# A minibinder against a bacterial YCII-related domain

A glutamate on one helix of the target, a bacterial YCII-related domain-containing protein, stands out at this site: both arginines and aromatic rings of the starting binder gather around it.

Target sequence: MKYFAAFLKMEKPELNQQYRQAHLDFLADLDEKGFIFARGAFADGAGGLVIYQTEDEAEARALAEEDPYLVNGVRSLDLHEWNKM

Starting binder: SSERARRALEEIRRHVEDFLGADEKGQRRAFILLDFWERRFFRAMARGAGEEERARIKAQRARALRRLLRFARSGRREDGEEFLRLLEEAAR

The predicted pose of the binder on its target:
Amino acid sequence: MKYFAAFLKMEKPELNQQYRQAHLDFLADLDEKGFIFARGAFADGAGGLVIYQTEDEAEARALAEEDPYLVNGVRSLDLHEWNKM
Amino acid sequence: SSERARRALEEIRRHVEDFLGADEKGQRRAFILLDFWERRFFRAMARGAGEEERARIKAQRARALRRLLRFARSGRREDGEEFLRLLEEAAR
């Protein structure tokens, strides 16, 4: 089990509200399935952070890229393995 | 788009192989991912489709899901390959 920090950087703030519920539904589904360690918005509005828990980076990236925010260009993905201490 | 359907199909192929190579815990995990990606595959297939085409896709999905459940019960390669064949046929 490894952890992958997905920084979802805001790109099109005008589309954020339109896709917000789809994004939350996507995260809730994966969270229920055990693929999410933590998730939340940055307080400054820069975007959000989703910590995926998967077996490797390829799996985390494949799941993360299904996020409605990424599919619709609302946000961009910056994904890094996170060595949780 | 058809590109998103093809991408989902590549993930499905991977998880069929993961299922075949796994112990019971790994099989449960692979099945969860198979379910996740088959939903994405058929959603991508239905994007932009008219009512009649959506009905056809729904019927194709029902057939594919019966094969997926058979695969999950048997763990046999032949059942996983039949599931993949139905998806490939749907994507044509």
């Amino acid at each position: 089990m490894k952890y992958f920090a997905a920084f979802l950087k805001m790109e099109k703030p005008e589309l954020n509200q339109q896709y917000r519920q789809a994004h939350l539904d996507f995260l809730a589904d994966l969270d229920e399935k055990g693929f999410i360690f933590a998730r939340g918005a940055f307080a400054d509005g820069a975007g959000g952070l989703v910590i995926y828990q998967t077996e490797d980076e390829a799996e985390a990236r494949a799941l993360a890229e299904e996020d409605p925010y990424l599919v619709n260009g609302v946000r961009s993905l910056d994904l890094h393995e996170w060595n949780k201490m | 788009s058809s590109e998103r359907a093809r991408r989902a199909l590549e993930e499905i192929r991977r998880h069929v192989e993961d299922f075949l190579g796994a112990d019971e815990k790994g099989q449960r995990r692979a099945f969860i991912l198979l379910d996740f990606w088959e939903r994405r595959f058929f959603r991508a297939m239905a994007r932009g489709a008219g009512e009649e085409e959506r009905a056809r896709i729904k019927a194709q999905r029902a057939r594919a899901l019966r094969r997926l459940l058979r695969f999950a019960r048997s763990g046999r390669r032949e059942d996983g390959e039949e599931f993949l064949r139905l998806l490939e046929e749907a994507a044509r």

That glutamate is target E66. With E55, E59 and E65, it forms an acidic stretch beside the target's hydrophobic F26, L30, F35 and L63. The binder meets this surface with its first and second helices.

Nothing here has been assayed; all structures and effects on binding are a model's predictions. Each candidate is made from the reference, the best design so far, and compared with it.

## The first helix and the hydrophobic edge

E11Q removes a negative charge from the binder's first helix, where E11 only grazes target A62. The edit is predicted to boost binding greatly and enters the reference. Q11 rests against A62, and binder R14 gains salt bridges to target D56 and E59, although binder R7 loses a hydrogen bond to the A62 backbone. Less repulsion from the acidic surface is the likely benefit.

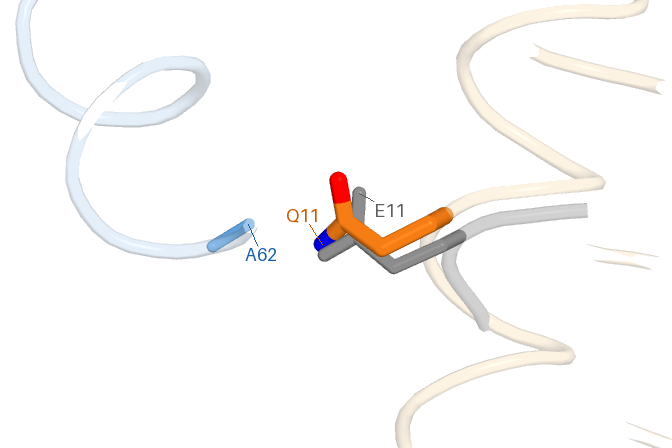
E11Q beside target A62, with the old side chain gray, the new one orange and target residues blue. These views use one predicted model apiece and draw its polar contacts as dashes; the text goes by what most predictions agree on, which may be fewer bonds.

L33Y replaces a second-helix leucine that lies against target F35. The modelled complex is far weaker than the reference. No reliable pose emerges; the larger, more polar tyrosine may fit this spot poorly.

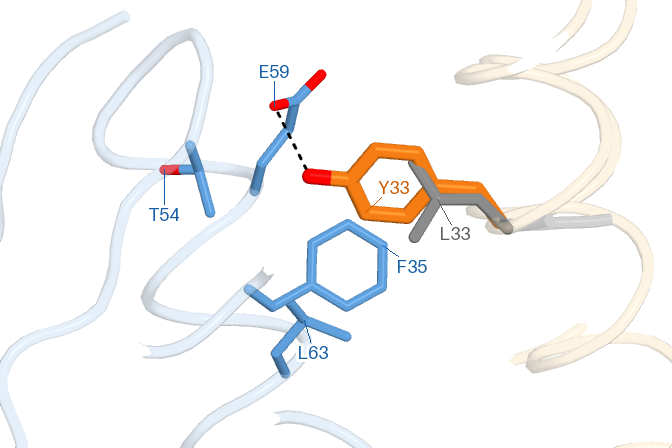
L33Y with target F35, T54, E59 and L63.

R7K changes a first-helix arginine that forms salt bridges with target E65 and E66. Bearing this edit, the binder is expected to bind much less strongly. It cannot be placed with confidence. Since lysine keeps the charge, arginine's reach and broad hydrogen-bonding group probably matter.

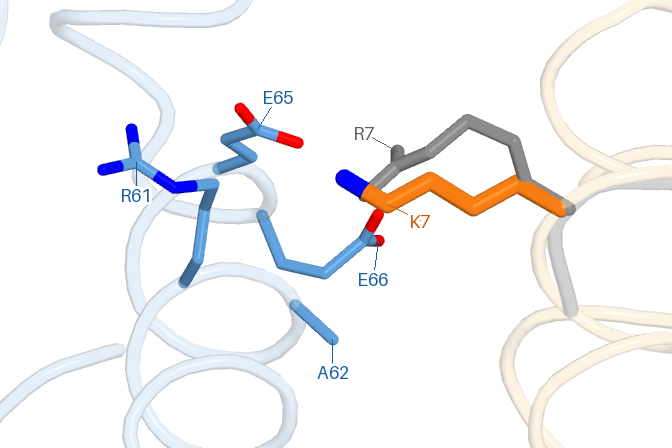
R7K laid onto the reference pose, near target A62, E65 and E66.

## Around target E66, and the binder's third helix

F31L/R40A edits the second helix, where F31 has no lasting target contact and R40 lies against target E66 in a salt bridge. Carrying both, the binder is predicted to attach more firmly and becomes the reference. A40 hardly reaches E66, while binder R4 gains a hydrogen bond to the backbone of target E65 and binder R14 loses its salt bridges. The R40 bridge appears dispensable, but neither edit can be credited alone.

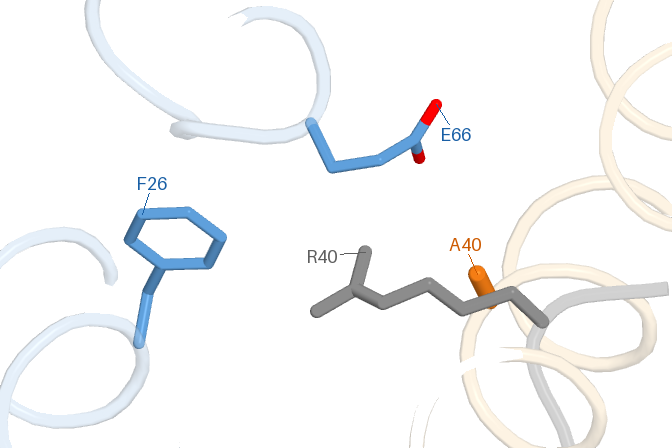
R40A with target F26 and E66.

R4F replaces the first-helix arginine that bonds to the target's E65 backbone, pairs with E66 and leans on V71. The edit severely impairs computed binding. The pose shifts, F4 meets target Y19 and A22, and binder R29 loses target E55 and E59. A phenyl ring cannot supply the polar bonds that seem to hold this end in place.

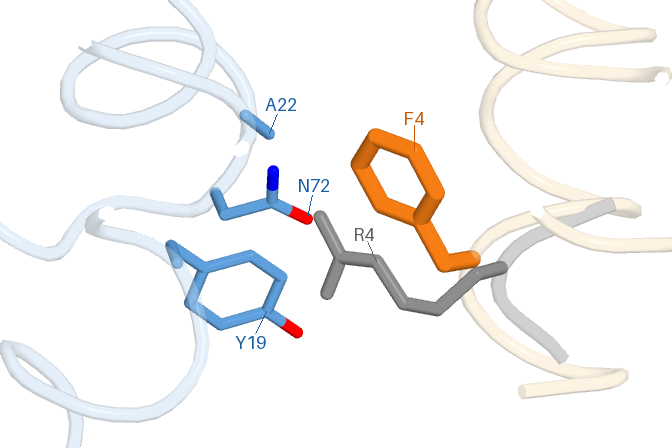
R4F near target Y19, A22 and N72, with the old binder laid onto the new pose.

W37F shrinks a second-helix ring that covers target A62, L63 and E66. The complex is predicted to be about as tight as the reference, which keeps W37. F37 retains A62 and L63 but not E66, and binder R14 regains target D56. The smaller ring may suffice, or gains elsewhere may offset the loss.

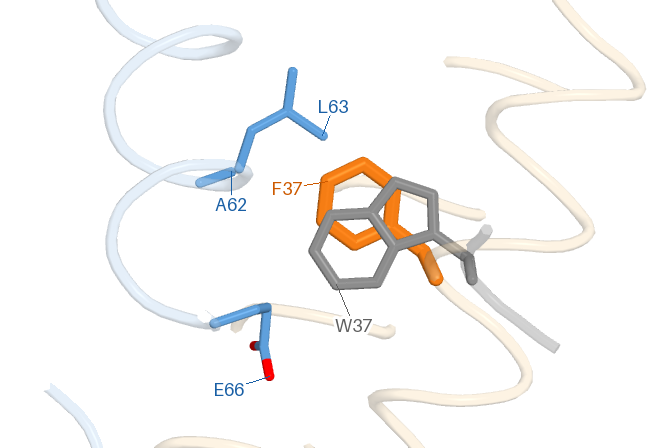
W37F with target A62, L63 and E66.

R66E reverses a charge on the binder's third helix, at a position with no stable target contact. With this edit, the binder binds more strongly in the model and becomes the reference. The new glutamate has no stable partner on the target either, so contacts do not explain the gain.

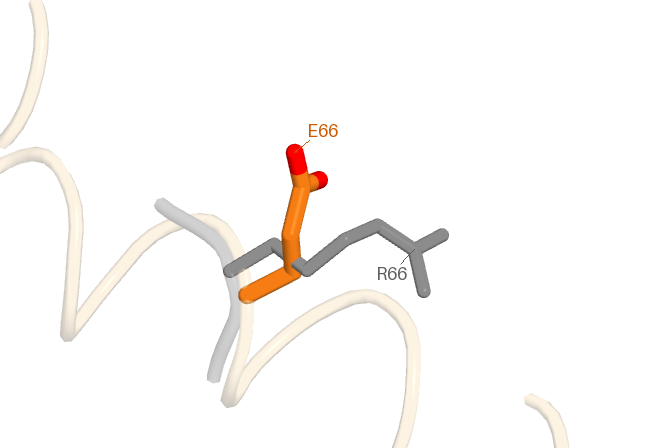
Binder edit R66E, with no target residue close enough to draw.

## The flanks of the site and a binder loop

L33M puts a flexible side chain in place of the leucine against target F35. The binder is expected to attach less firmly, and the edit is dropped. M33 still touches F35, which suggests that leucine's particular shape matters as well as its hydrophobicity.

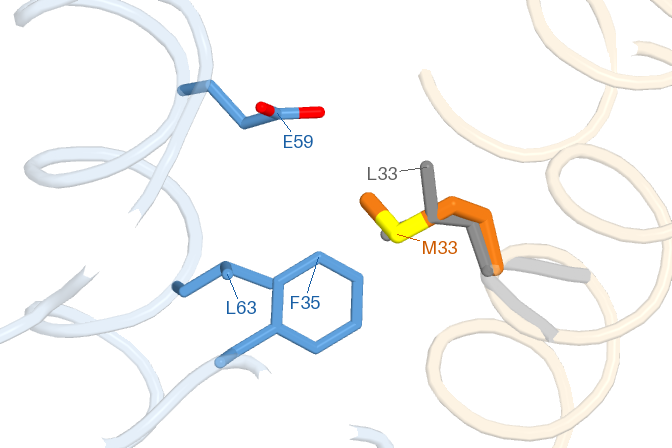
L33M with target F35, E59 and L63.

R4H/R29I changes both flanks: R4 contacts target E65, E66 and V71, while R29, on the second helix, forms salt bridges with target E55 and E59. Swapped into the reference, the pair sharply reduces predicted binding. The binder takes a different pose, with H4 on target Y19 and I29 on target L63. Losing charge pairs at both ends plausibly lets it move, though this candidate cannot separate the edits.

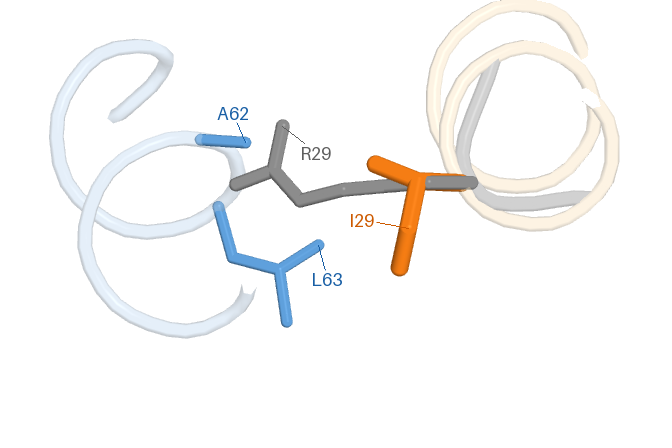
R29I near target A62 and L63, with the old binder laid onto the new pose.

R4Y offers a ring with a hydroxyl where arginine meets target E65, E66 and V71. The computed complex is much looser than the reference. Y4 lies against target Y19, A22 and N72 in a different pose. Every ring tried here ends up by Y19, consistent with arginine's charge and hydrogen bonding setting the binder's position.

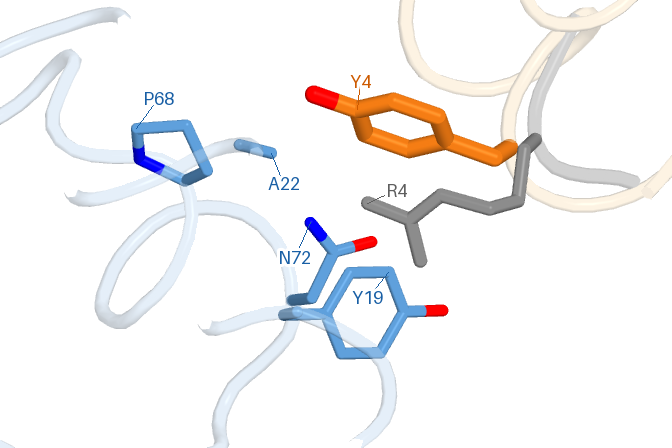
R4Y near target Y19, A22, P68 and N72, with the old binder laid onto the new pose.

L33V/D35E shortens the leucine on target F35 and lengthens a second-helix aspartate that pairs with target K33, close to the like charge of target D29. Bearing both, the binder is predicted to bind far less strongly. The pose shifts; E35 keeps the salt bridge, but V33 has no settled contact. Valine may be too short to reach F35, although its effect is not isolated.

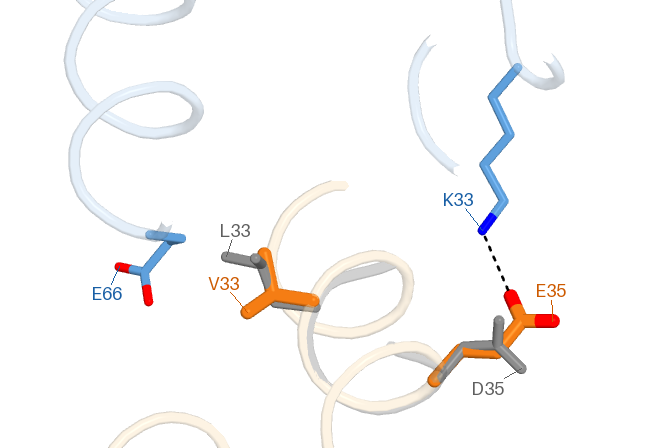
L33V/D35E with target K33 and E66, the old binder laid onto the new pose.

R29I, now alone, replaces the arginine that lies along target E55 and pairs with both E55 and E59. In the model, this binder attaches far less firmly. It has no dependable pose, presumably because isoleucine offers those glutamates neither charge nor side-chain hydrogen bonds.

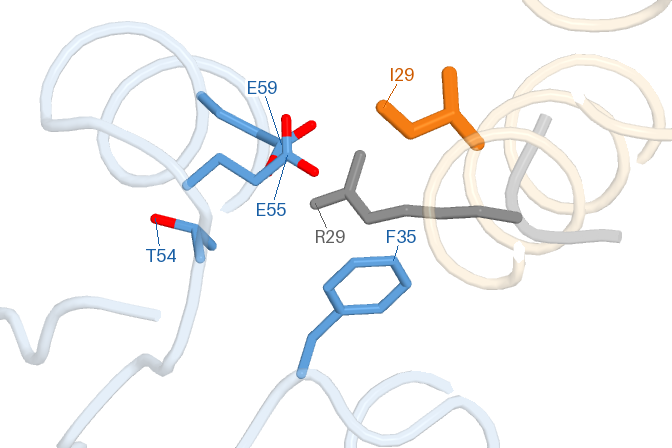
R29I laid onto the reference pose, near target F35, E55 and E59.

R29H presents a polar ring to the same target glutamates. The edit greatly weakens predicted binding, and again the pose is uncertain. Histidine is shorter than arginine and mostly neutral, so polarity alone seems insufficient here.

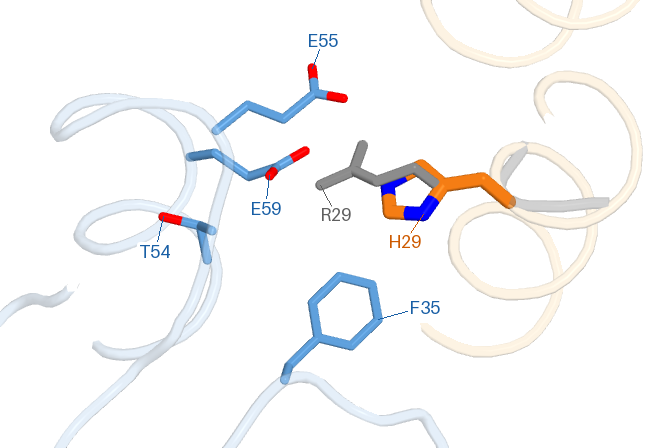
R29H laid onto the reference pose, near target F35, E55 and E59.

A22E adds a charge to the loop between the binder's first and second helices, where alanine makes no persistent target contact. The complex is expected to be far weaker than the reference. The pose shifts, yet E22 finds no steady partner. Contacts leave this unexplained; a change in loop shape is one possibility.

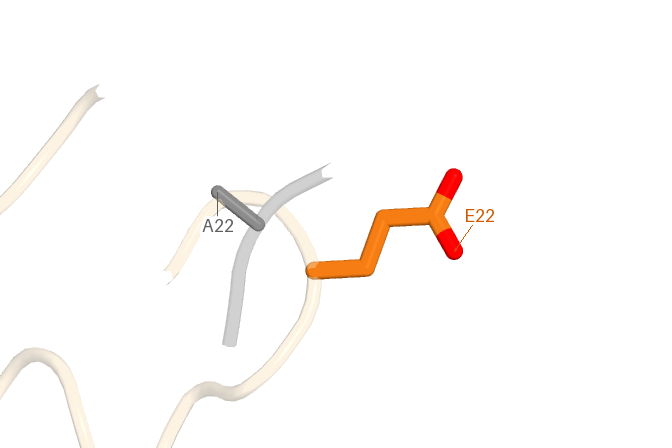
Binder edit A22E, with the old binder laid onto the new pose and no target residue close enough to draw.

## The central hydrophobic patch

I32W/F36V redistributes bulk along the second helix, where I32 touches target K33 and F35, and F36 sits among target F26, L30, K33, L63 and E66. With both edits, the binder is computed to bind much less strongly. No trustworthy pose results. Tryptophan may crowd the edge, valine may underfill the center, or both.

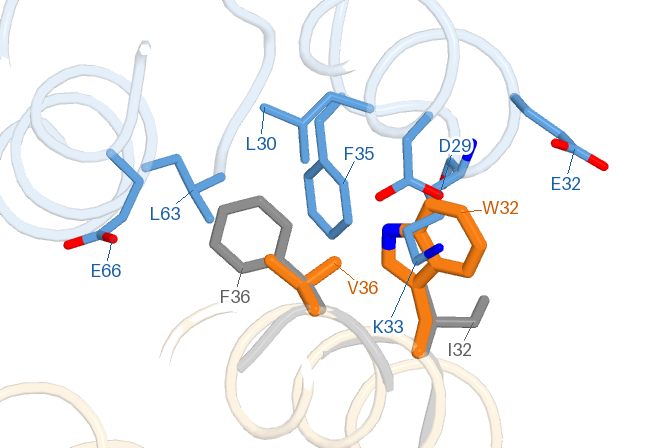
I32W/F36V laid onto the reference pose, near target L30, K33, F35 and L63.

F36E puts a carboxylate in place of that central ring. Carrying it, the binder is predicted to hold on far less firmly. Its placement is unresolved, but burying a charge among hydrophobic residues and next to target E66 is probably costly.

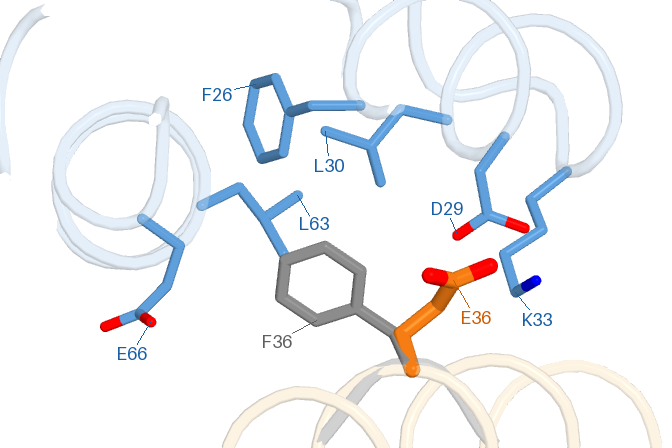
F36E laid onto the reference pose, among target F26, L30, K33, L63 and E66.

Q11L/F36I places aliphatic side chains where Q11 now only brushes target A62 and where F36 fills the central patch. Together, the edits strongly impair modelled binding. L11 also just brushes A62, while I36 touches target L30, K33, F35 and L63 but misses F26 and E66. Loss of the ring is a likely cause, in line with the other candidates at position 36, though Q11L may contribute.

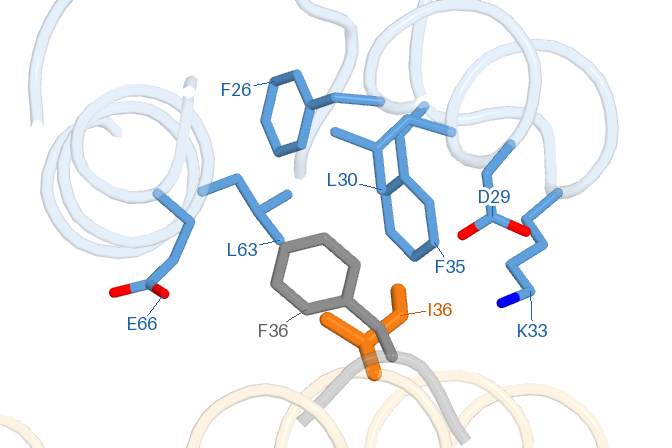
F36I among target F26, L30, K33, F35, L63 and E66.

## The whole interface

The best design carries E11Q/F31L/R40A/R66E. It is predicted to bind far better than the start, and its interface is modelled with confidence.

Final binder: SSERARRALEQIRRHVEDFLGADEKGQRRALILLDFWERAFFRAMARGAGEEERARIKAQRARALERLLRFARSGRREDGEEFLRLLEEAAR

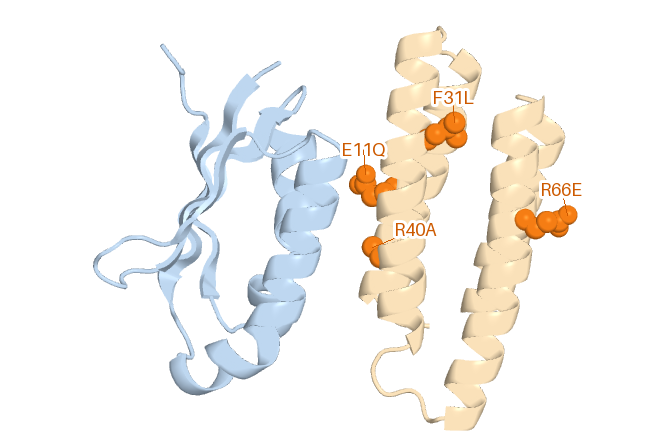
The final complex, with the target pale blue, the binder pale orange and side chains that differ from the start as orange spheres.

The predictions favor a hydrophobic center flanked by arginines. Binder F36 supplies a ring for the patch around target F26, L30 and L63, while I32 and L33 cover target F35, with leucine preferred at 33. Binder position 37 accepts tryptophan or phenylalanine over target A62 and L63. On the flanks, binder R4 and R7 engage target E65 and E66, and binder R29 pairs with target E55 and E59.

Elsewhere on the binder, the predictions prefer glutamine to glutamate at 11, L31 and A40 as a pair, and, for unclear reasons, glutamate at 66. They argue against replacing the flanking arginines, even with lysine at 7, against reshaping L33, against a charged or smaller aliphatic side chain at 36, and against glutamate at loop position 22.